The problem at this site is to cover greasy side chains while also satisfying exposed backbone groups and the positive charges of nearby lysine and arginine. The target is a glycosyl hydrolase family 30 beta sandwich domain-containing protein from unclassified Ignavibacteria, possibly just one domain of it, and the binder is a 66-residue miniprotein. All structures here are modelled, and every effect on binding is a prediction from those models, not a measurement.

Target: MTEHLIGENNSGFNLSWAIQLGKEMNDVMKADMSAYVWWTIVRYYGPIGDGQKASDPQDPNEIYPKKGEVTKKGYVMSQFSKFIRPGFYRVETSVTPSLSKVDVTAYKDPSSSKVVIVAINSGSTQVENVFRIQNGAVMTTFTPYTTSETKNCEQGDAFDVTGDNFTFTLEPSSITTFVSN

Starting binder: MTEEYKLDDDGFPLYPDDEDEDLTITIGPITFTIPSGLDPELREAIKRFARWASDPEDVTLTRRKR

A model of the two together, with the target as the first chain:
């Protein structure tokens, strides 16, 4: 079964539009839809630039990607596609504080102990959050991968989890994927 | 969906030489259209993106069919 999500496909290339795409992808995952359908892989504010400017840009100061360059949307898409494999299933997350601009999903591999958490901060300030890990699962090390103004799915330092939760500061206007062990 | 396209040495689908029609590429949970008539530089960019964005077994290339 193929599902189509119609969004604002001609929104723009800047980071804020890419973060909105990430929120839409999280919503699709929370609804347990089978796939997120985008239009063309090049052009139309998608994941790969074709070297051309929009004829009617939403942001007149938009910096257009060079031909073949991966866009911020492309890196946001990769925050899901690099780490969430076929067969992973969605699990509930507990994130404190509960903020409208922080959107989180989590996934488990049924065939291993791997956990993936996708956290989006669409706000203009950094936010410190406590993420609670479900009881019974052993998740001893997480590696964060961040897309933000200065980062493109950039691997950060791994950190150990010795209890059932960890604290992490989400950059403003960012998507961070935490991958266990 | 069909897995009729050949794979390269790393297991990723090969982009066909004669792309008269739009193609569908699935990269993990995301499906895209590859427009026909793209120049070689853009075709290579699509391959690079797919390699960056996913494992080879999570990438599928099909023709746009009914």
């Amino acid at each position: 079964m193929t599902e189509h999500l119609i969004g604002e496909n001609n929104s723009g290339f800047n980071l804020s539009w890419a973060i909105q795409l990430g929120k839409e992808m999280n919503d699709v995952m929370k609804a347990d839809m089978s796939a997120y359908v985008w239009w063309t892989i090049v052009r139309y504010y998608g994941p790969i630039g074709d070297g051309q400017k929009a004829s009617d840009p939403q942001d007149p100061n938009e910096i257009y990607p060079k031909k073949g360059e991966v866009t911020k949307k492309g890196y946001v898409m990769s925050q899901f596609s690099k780490f969430i494999r076929p067969g992973f299933y969605r699990v509930e997350t507990s994130v404190t504080p509960s903020l409208s601009k922080v959107d989180v999903t989590a996934y488990k591999d049924p065939s291993s102990s791997k956990v993936v958490i996708v956290a989006i901060n669409s706000g203009s300030t950094q936010v410190e959050n406590v993420f609670r890990i479900q009881n019974g699962a052993v998740m001893t090390t997480f590696t964060p991968y961040t897309t933000s103004e200065t980062k493109n799915c950039e691997q950060g330092d791994a950190f150990d989890v010795t209890g059932d939760n960890f604290t992490f500061t989400l950059e403003p206007s960012s998507i961070t994927t935490f991958v266990s062990n | 969906m069909t897995e009729e396209y050949k794979l390269d040495d790393d297991g990723f689908p090969l982009y066909p030489d004669d792309e008269d029609e739009d193609l569908t590429i699935t990269i993990g949970p995301i499906t895209f259209t590859i427009p026909s008539g793209l120049d070689p530089e853009l075709r290579e960019a699509i391959k690079r993106f797919a390699r960056w964005a996913s494992d080879p077994e999570d990438v599928t290339l099909t023709r746009r069919k009914r």

The binder lays a strand along target residues Y36 to I41, runs a helix past K67 and P47, and reaches R85 with an acidic loop. Mutations always refer to the binder, and the partners they touch belong to the target.

The first trial is T33N/E41D/A53W. T33 makes backbone hydrogen bonds with target W39 and I41, E41 rests against K67, and the backbone of A53 bonds to S81 and K82. Predicted binding is much weaker. N33 trades W39 for T40, and D41 hardly reaches K67. W53 spreads over M77, S78, S81 and K82, but the binder's E57 loses its salt bridge to R85, so the bulky ring may displace the acidic loop.

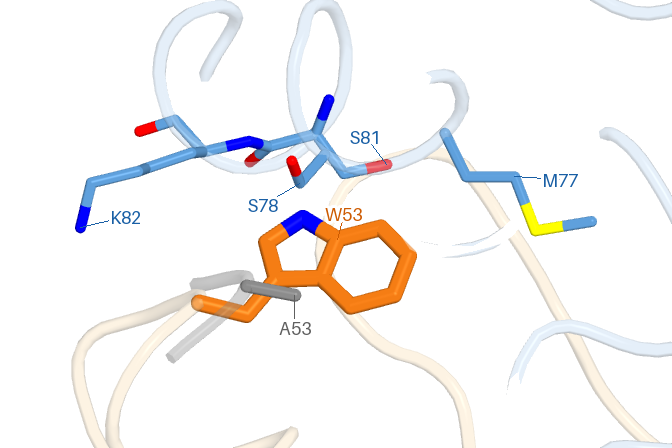
A53W beside target M77, S78, S81 and K82, with the old side chain gray, the new one orange and the target's residues blue. Here and below, any dashes link polar atoms that lie close in one sampled model; the text counts only contacts that most of the models share.

Trial 2, again from the starting design, is L42Q/F49Y. L42 touches target D50 and K67, while F49 sits among P47, I48, V70 and G74. Predicted affinity is about the same, and neither mutation is kept. Y49 preserves the ring contacts and adds a hydrogen bond to the G74 backbone, whereas Q42 loses D50. A gain and a loss may cancel.

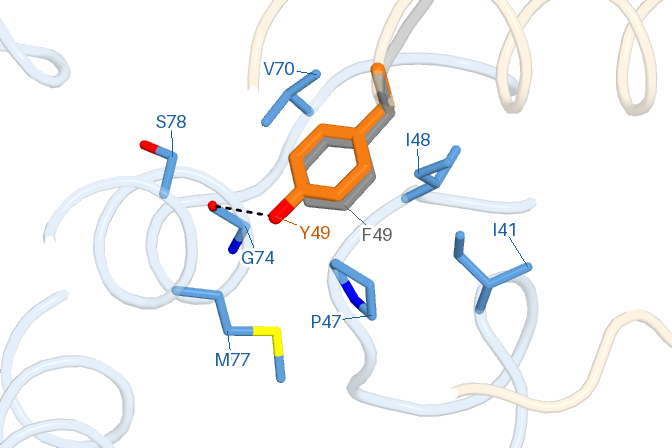
F49Y among target P47, I48, V70 and G74.

Trial 3, P29G/F49A, changes that same ring along with P29, which touches target M29 and S81 and pairs its backbone with Y36. Predicted affinity falls sharply, and the model cannot place the binder reliably. Stripping nonpolar surface from two separate parts of the interface is a plausible cause.

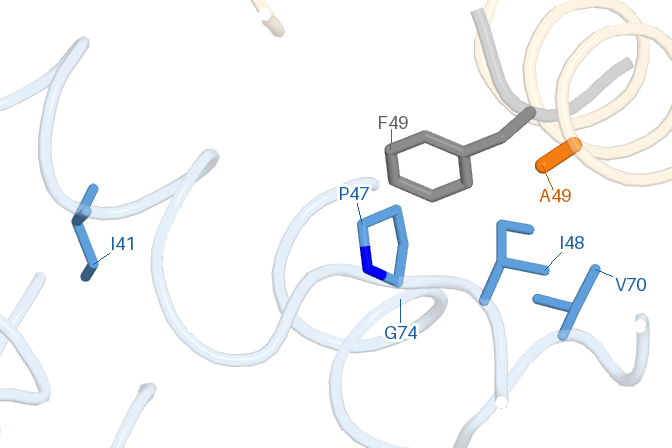
F49A with target I41, P47, I48, V70 and G74.

In trial 4, T31N/E41G/A53G, the residues replaced are T31, whose backbone pairs with target Y36 and W38, E41 beside K67, and A53 beside S81 and K82. Predicted binding is weaker. N31 and G53 keep the backbone bonds, but G41 leaves K67, and the acidic loop fits less closely against R85. Glycine's flexibility may loosen the helix and the loop after it.

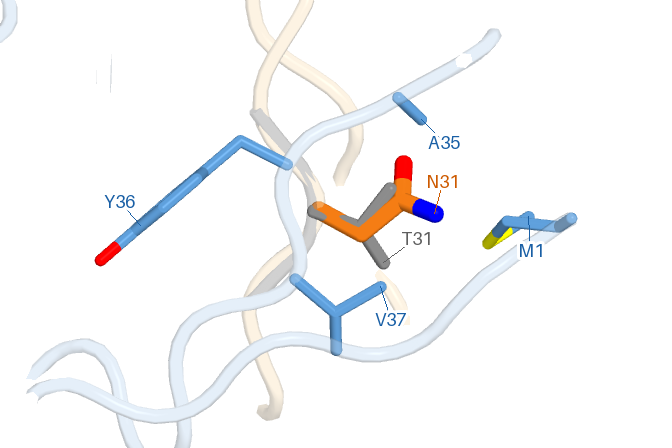
T31N near target A35, Y36 and V37.

Trial 5 is F32L/I46F. F32 lies against target W38, I41, P47 and M77, and I46 against I41, V42 and I48. Predicted affinity falls. L32 only grazes W39 and M77, F46 retains just I41, and the binder's strand loses its backbone pairing with Y36 while gaining a bond to V37. The reshaped side chains seem to push the strand out of position.

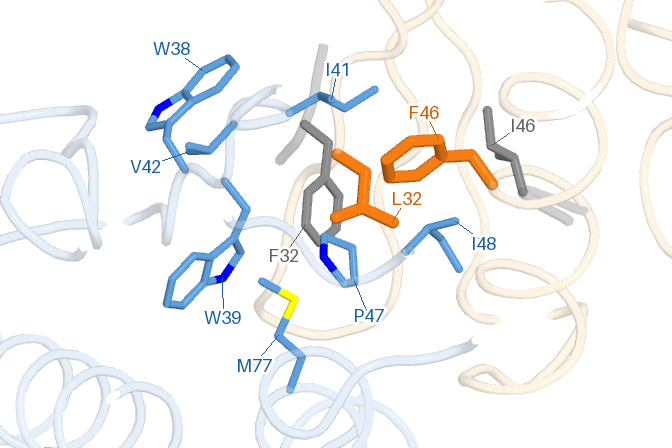
F32L/I46F around target W38, I41, V42, P47, I48 and M77.

Trial 6, E41K/A53E, alters the charge at the residue touching target K67 and at the one bonded to S81 and K82. The result is far weaker predicted binding, with no trustworthy model of the complex. K41 could repel K67, and E53 could crowd a close backbone approach; this trial cannot separate the two.

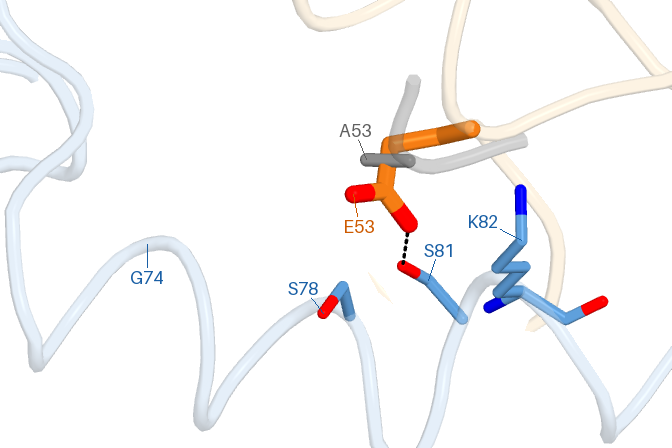
A53E near target G74, S78, S81 and K82.

Trial 7 is I30A/E41D/I46V. I30 touches target M25 and M77, E41 touches K67, and I46 covers I41, V42 and I48. Predicted binding is weaker. A30 gives up M25, V46 gives up V42, and D41 only brushes K67. Each side chain is shorter, and the lost reach probably adds up despite a few new contacts elsewhere.

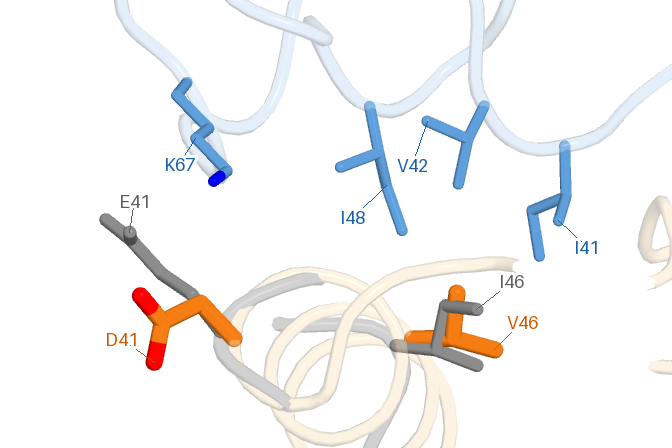
I46V and E41D with target I41, V42, I48 and K67.

Trial 8, L38A/A53E/D58T, replaces L38 on target V42, A53 at S81 and K82, and D58, which touches P86 and forms a salt bridge with R85. Predicted affinity drops steeply, and the binder's placement becomes uncertain. A53E recurs from trial 6, which makes it a suspect, but removing a leucine and a charge partner for R85 could also be responsible.

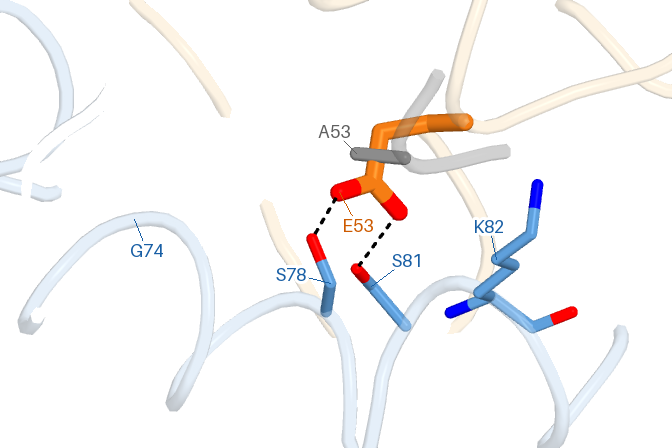
A53E beside target S78, S81 and K82.

Trial 9 is T31V/F32A, changing the strand residue paired with target Y36 and W38 and the ring that touches W38, I41, P47 and M77. Predicted binding is essentially unchanged, and the starting design remains the best so far. V31 makes only glancing contact, and A32 keeps I41 alone. The contacts do not explain this tolerance, but it suggests that the ring is dispensable and that the loss in trial 5 owes something to F46.

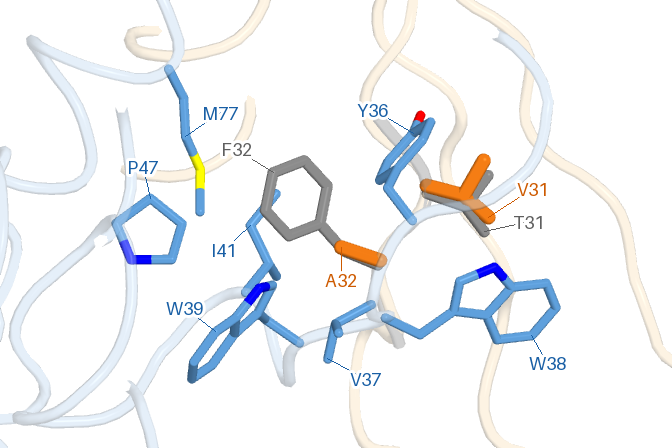
F32A/T31V along target Y36, V37, W38 and I41.

In trial 10, L38Y/I46V/F49N, L38 starts on target V42, I46 on I41, V42 and I48, and F49 in the patch around P47 and V70. Predicted binding is far weaker, and no dependable complex emerges. A small polar asparagine would cover that greasy patch poorly, which fits trial 3, though position 49 changes alone in neither trial.

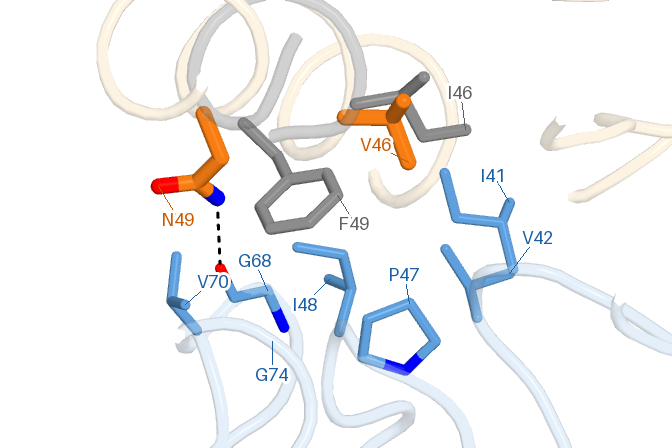
F49N/I46V with target I41, V42, P47, I48, V70 and G74.

Trial 11 is I30M/F32S/L42F. I30 contacts target M25 and M77, F32 the cluster around I41, and L42 both D50 and K67. Predicted affinity falls. S32 finds backbone hydrogen bonds at W38 and I41, and F42 adds V42 and G68. However, M30 loses M25, and the binder's P29 and T33 lose M29 and W39 respectively. A less well seated strand may outweigh the additions.

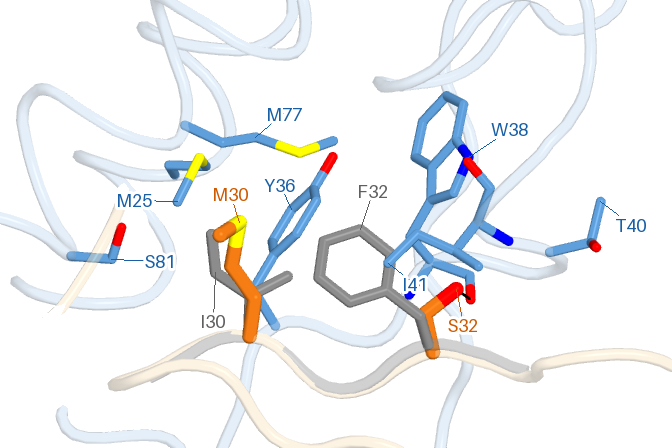
F32S/I30M near target M25, W38, I41 and M77.

Trial 12, P35Q/E41W/E57K, changes P35 on target T40 and V42, E41 on K67, and E57, a salt-bridge partner of R85. Predicted binding is much weaker, with no convincing placement. The mutations remove an acid near K67, put a positive charge near R85 and free a proline-constrained loop, any of which might hurt.

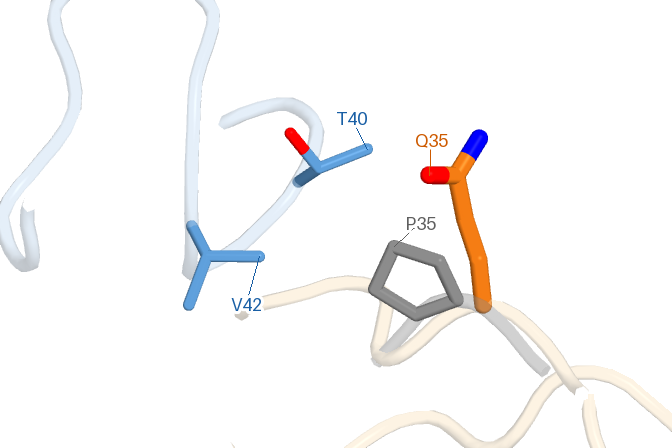
P35Q laid onto the earlier design's pose, beside target T40 and V42.

Trial 13 is T31Q/E57Y, at the residue paired with target Y36 and W38 and again at that partner of R85. Predicted affinity holds roughly level, and the pair is not carried forward. Q31 keeps the backbone bonds and touches V37, while Y57 makes no lasting contact. The binder's D55 and D58 presumably suffice for R85.

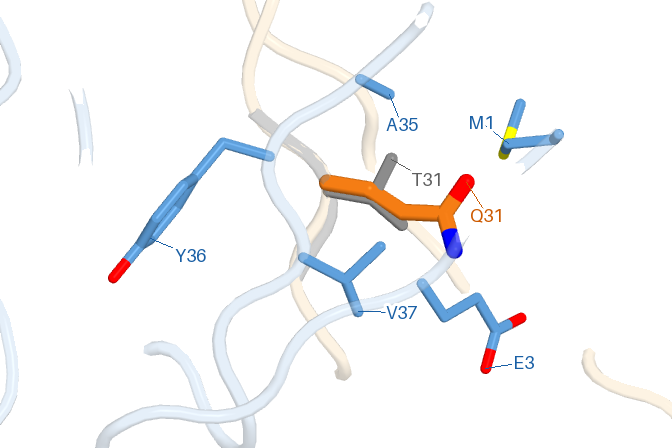
T31Q near target A35, Y36 and V37.

Trial 14, P29I/F49Y, changes the proline touching target M29, S81 and Y36 and the ring among P47, I48, V70 and G74. Predicted binding is stronger, and this becomes the best design so far. I29 keeps M29 and the Y36 backbone bond while extending to I84 and P86, and Y49 again bonds to G74. Since F49Y brought no net gain in trial 2, the isoleucine's added nonpolar contact is an attractive explanation, although neither mutation is isolated.

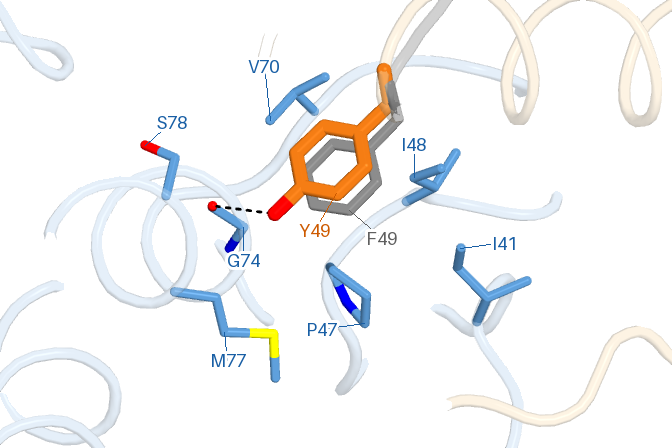
F49Y with target P47, I48, V70, G74 and M77.

Trial 15 applies I29P/T31P to this new design, where I29 touches target M29, I84 and P86, and T31 lies along Y36 and W38. Predicted affinity falls, so both are discarded. P29 now touches only S81, and P31 merely skims its neighbours. Proline has no backbone NH to donate, so disrupted strand pairing probably compounds the loss of the isoleucine.

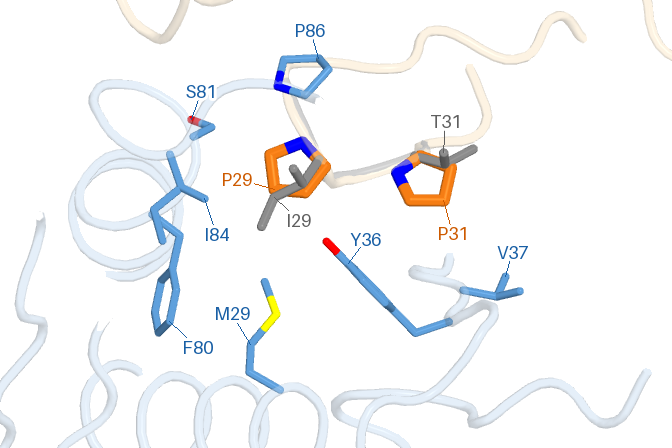
I29P/T31P near target M29, Y36, V37, S81, I84 and P86.

Trial 16, also built on trial 14, is P13E/L14I/T33S. P13 and L14 have no persistent contact with the target, and T33 pairs with W39 and I41. Predicted affinity rises, and all three are kept. S33 makes the same backbone bonds, and E13 and I14 stay off the interface. The contacts do not account for the gain; an effect on the binder's own fold is possible.

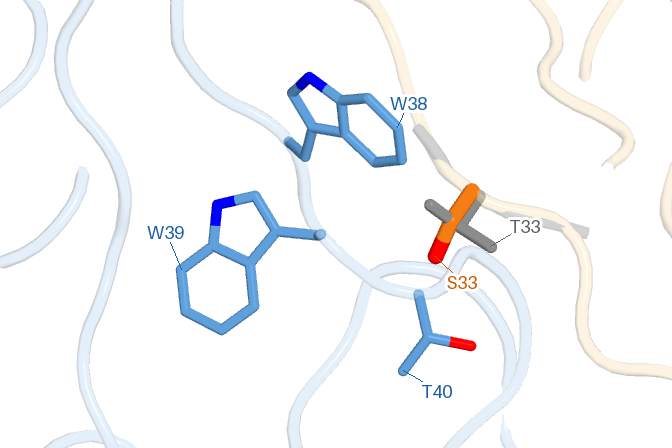
T33S beside target W38, W39 and T40.

That design is the best overall. It carries P13E/L14I/P29I/T33S/F49Y, its interface is modelled with confidence, and its predicted binding is far stronger than that of the starting design.

Final binder: MTEEYKLDDDGFEIYPDDEDEDLTITIGIITFSIPSGLDPELREAIKRYARWASDPEDVTLTRRKR

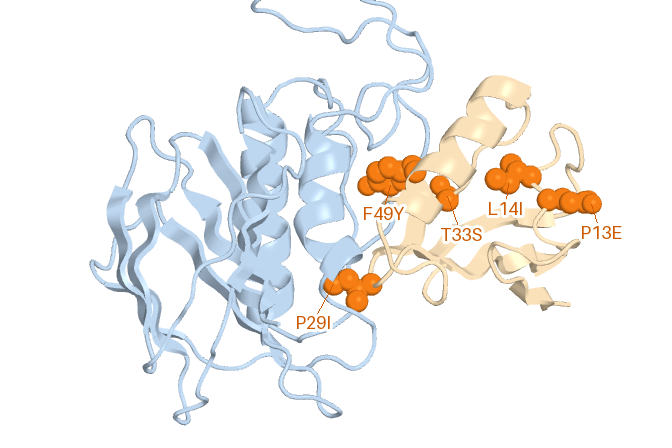
The whole final complex, with the target pale blue, the binder pale orange and the side chains that differ from the start as orange spheres.

For this target, the predictions favor a strand held by backbone bonds to Y36, W39 and I41, with nonpolar side chains alongside. Isoleucine suits binder position 29, reaching target M29, I84 and P86, and position 30, covering M25 and M77. Serine or threonine serves at 33, while 31 and 32 are more forgiving, though proline at 31 is best avoided.

On the helix, they favor isoleucine at 46 against target I41 and V42, and an aromatic ring at 49 over P47, I48 and V70, where tyrosine can also bond to G74. Binder W52, never varied, covers target Y75, K82 and C153, and alanine at 53 lets the backbone approach S81 and K82. Acids at binder 39 and 41 complement target K67, and those at 55 and 58 complement R85, with 57 apparently optional.

Predicted binding is weaker in every design that shrinks the ring at 49 or replaces I30, E41, I46 or A53, so avoid those changes, along with positive charge facing target K67 or R85. Because mutations always come in groups here, these preferences are inferences from recurring patterns.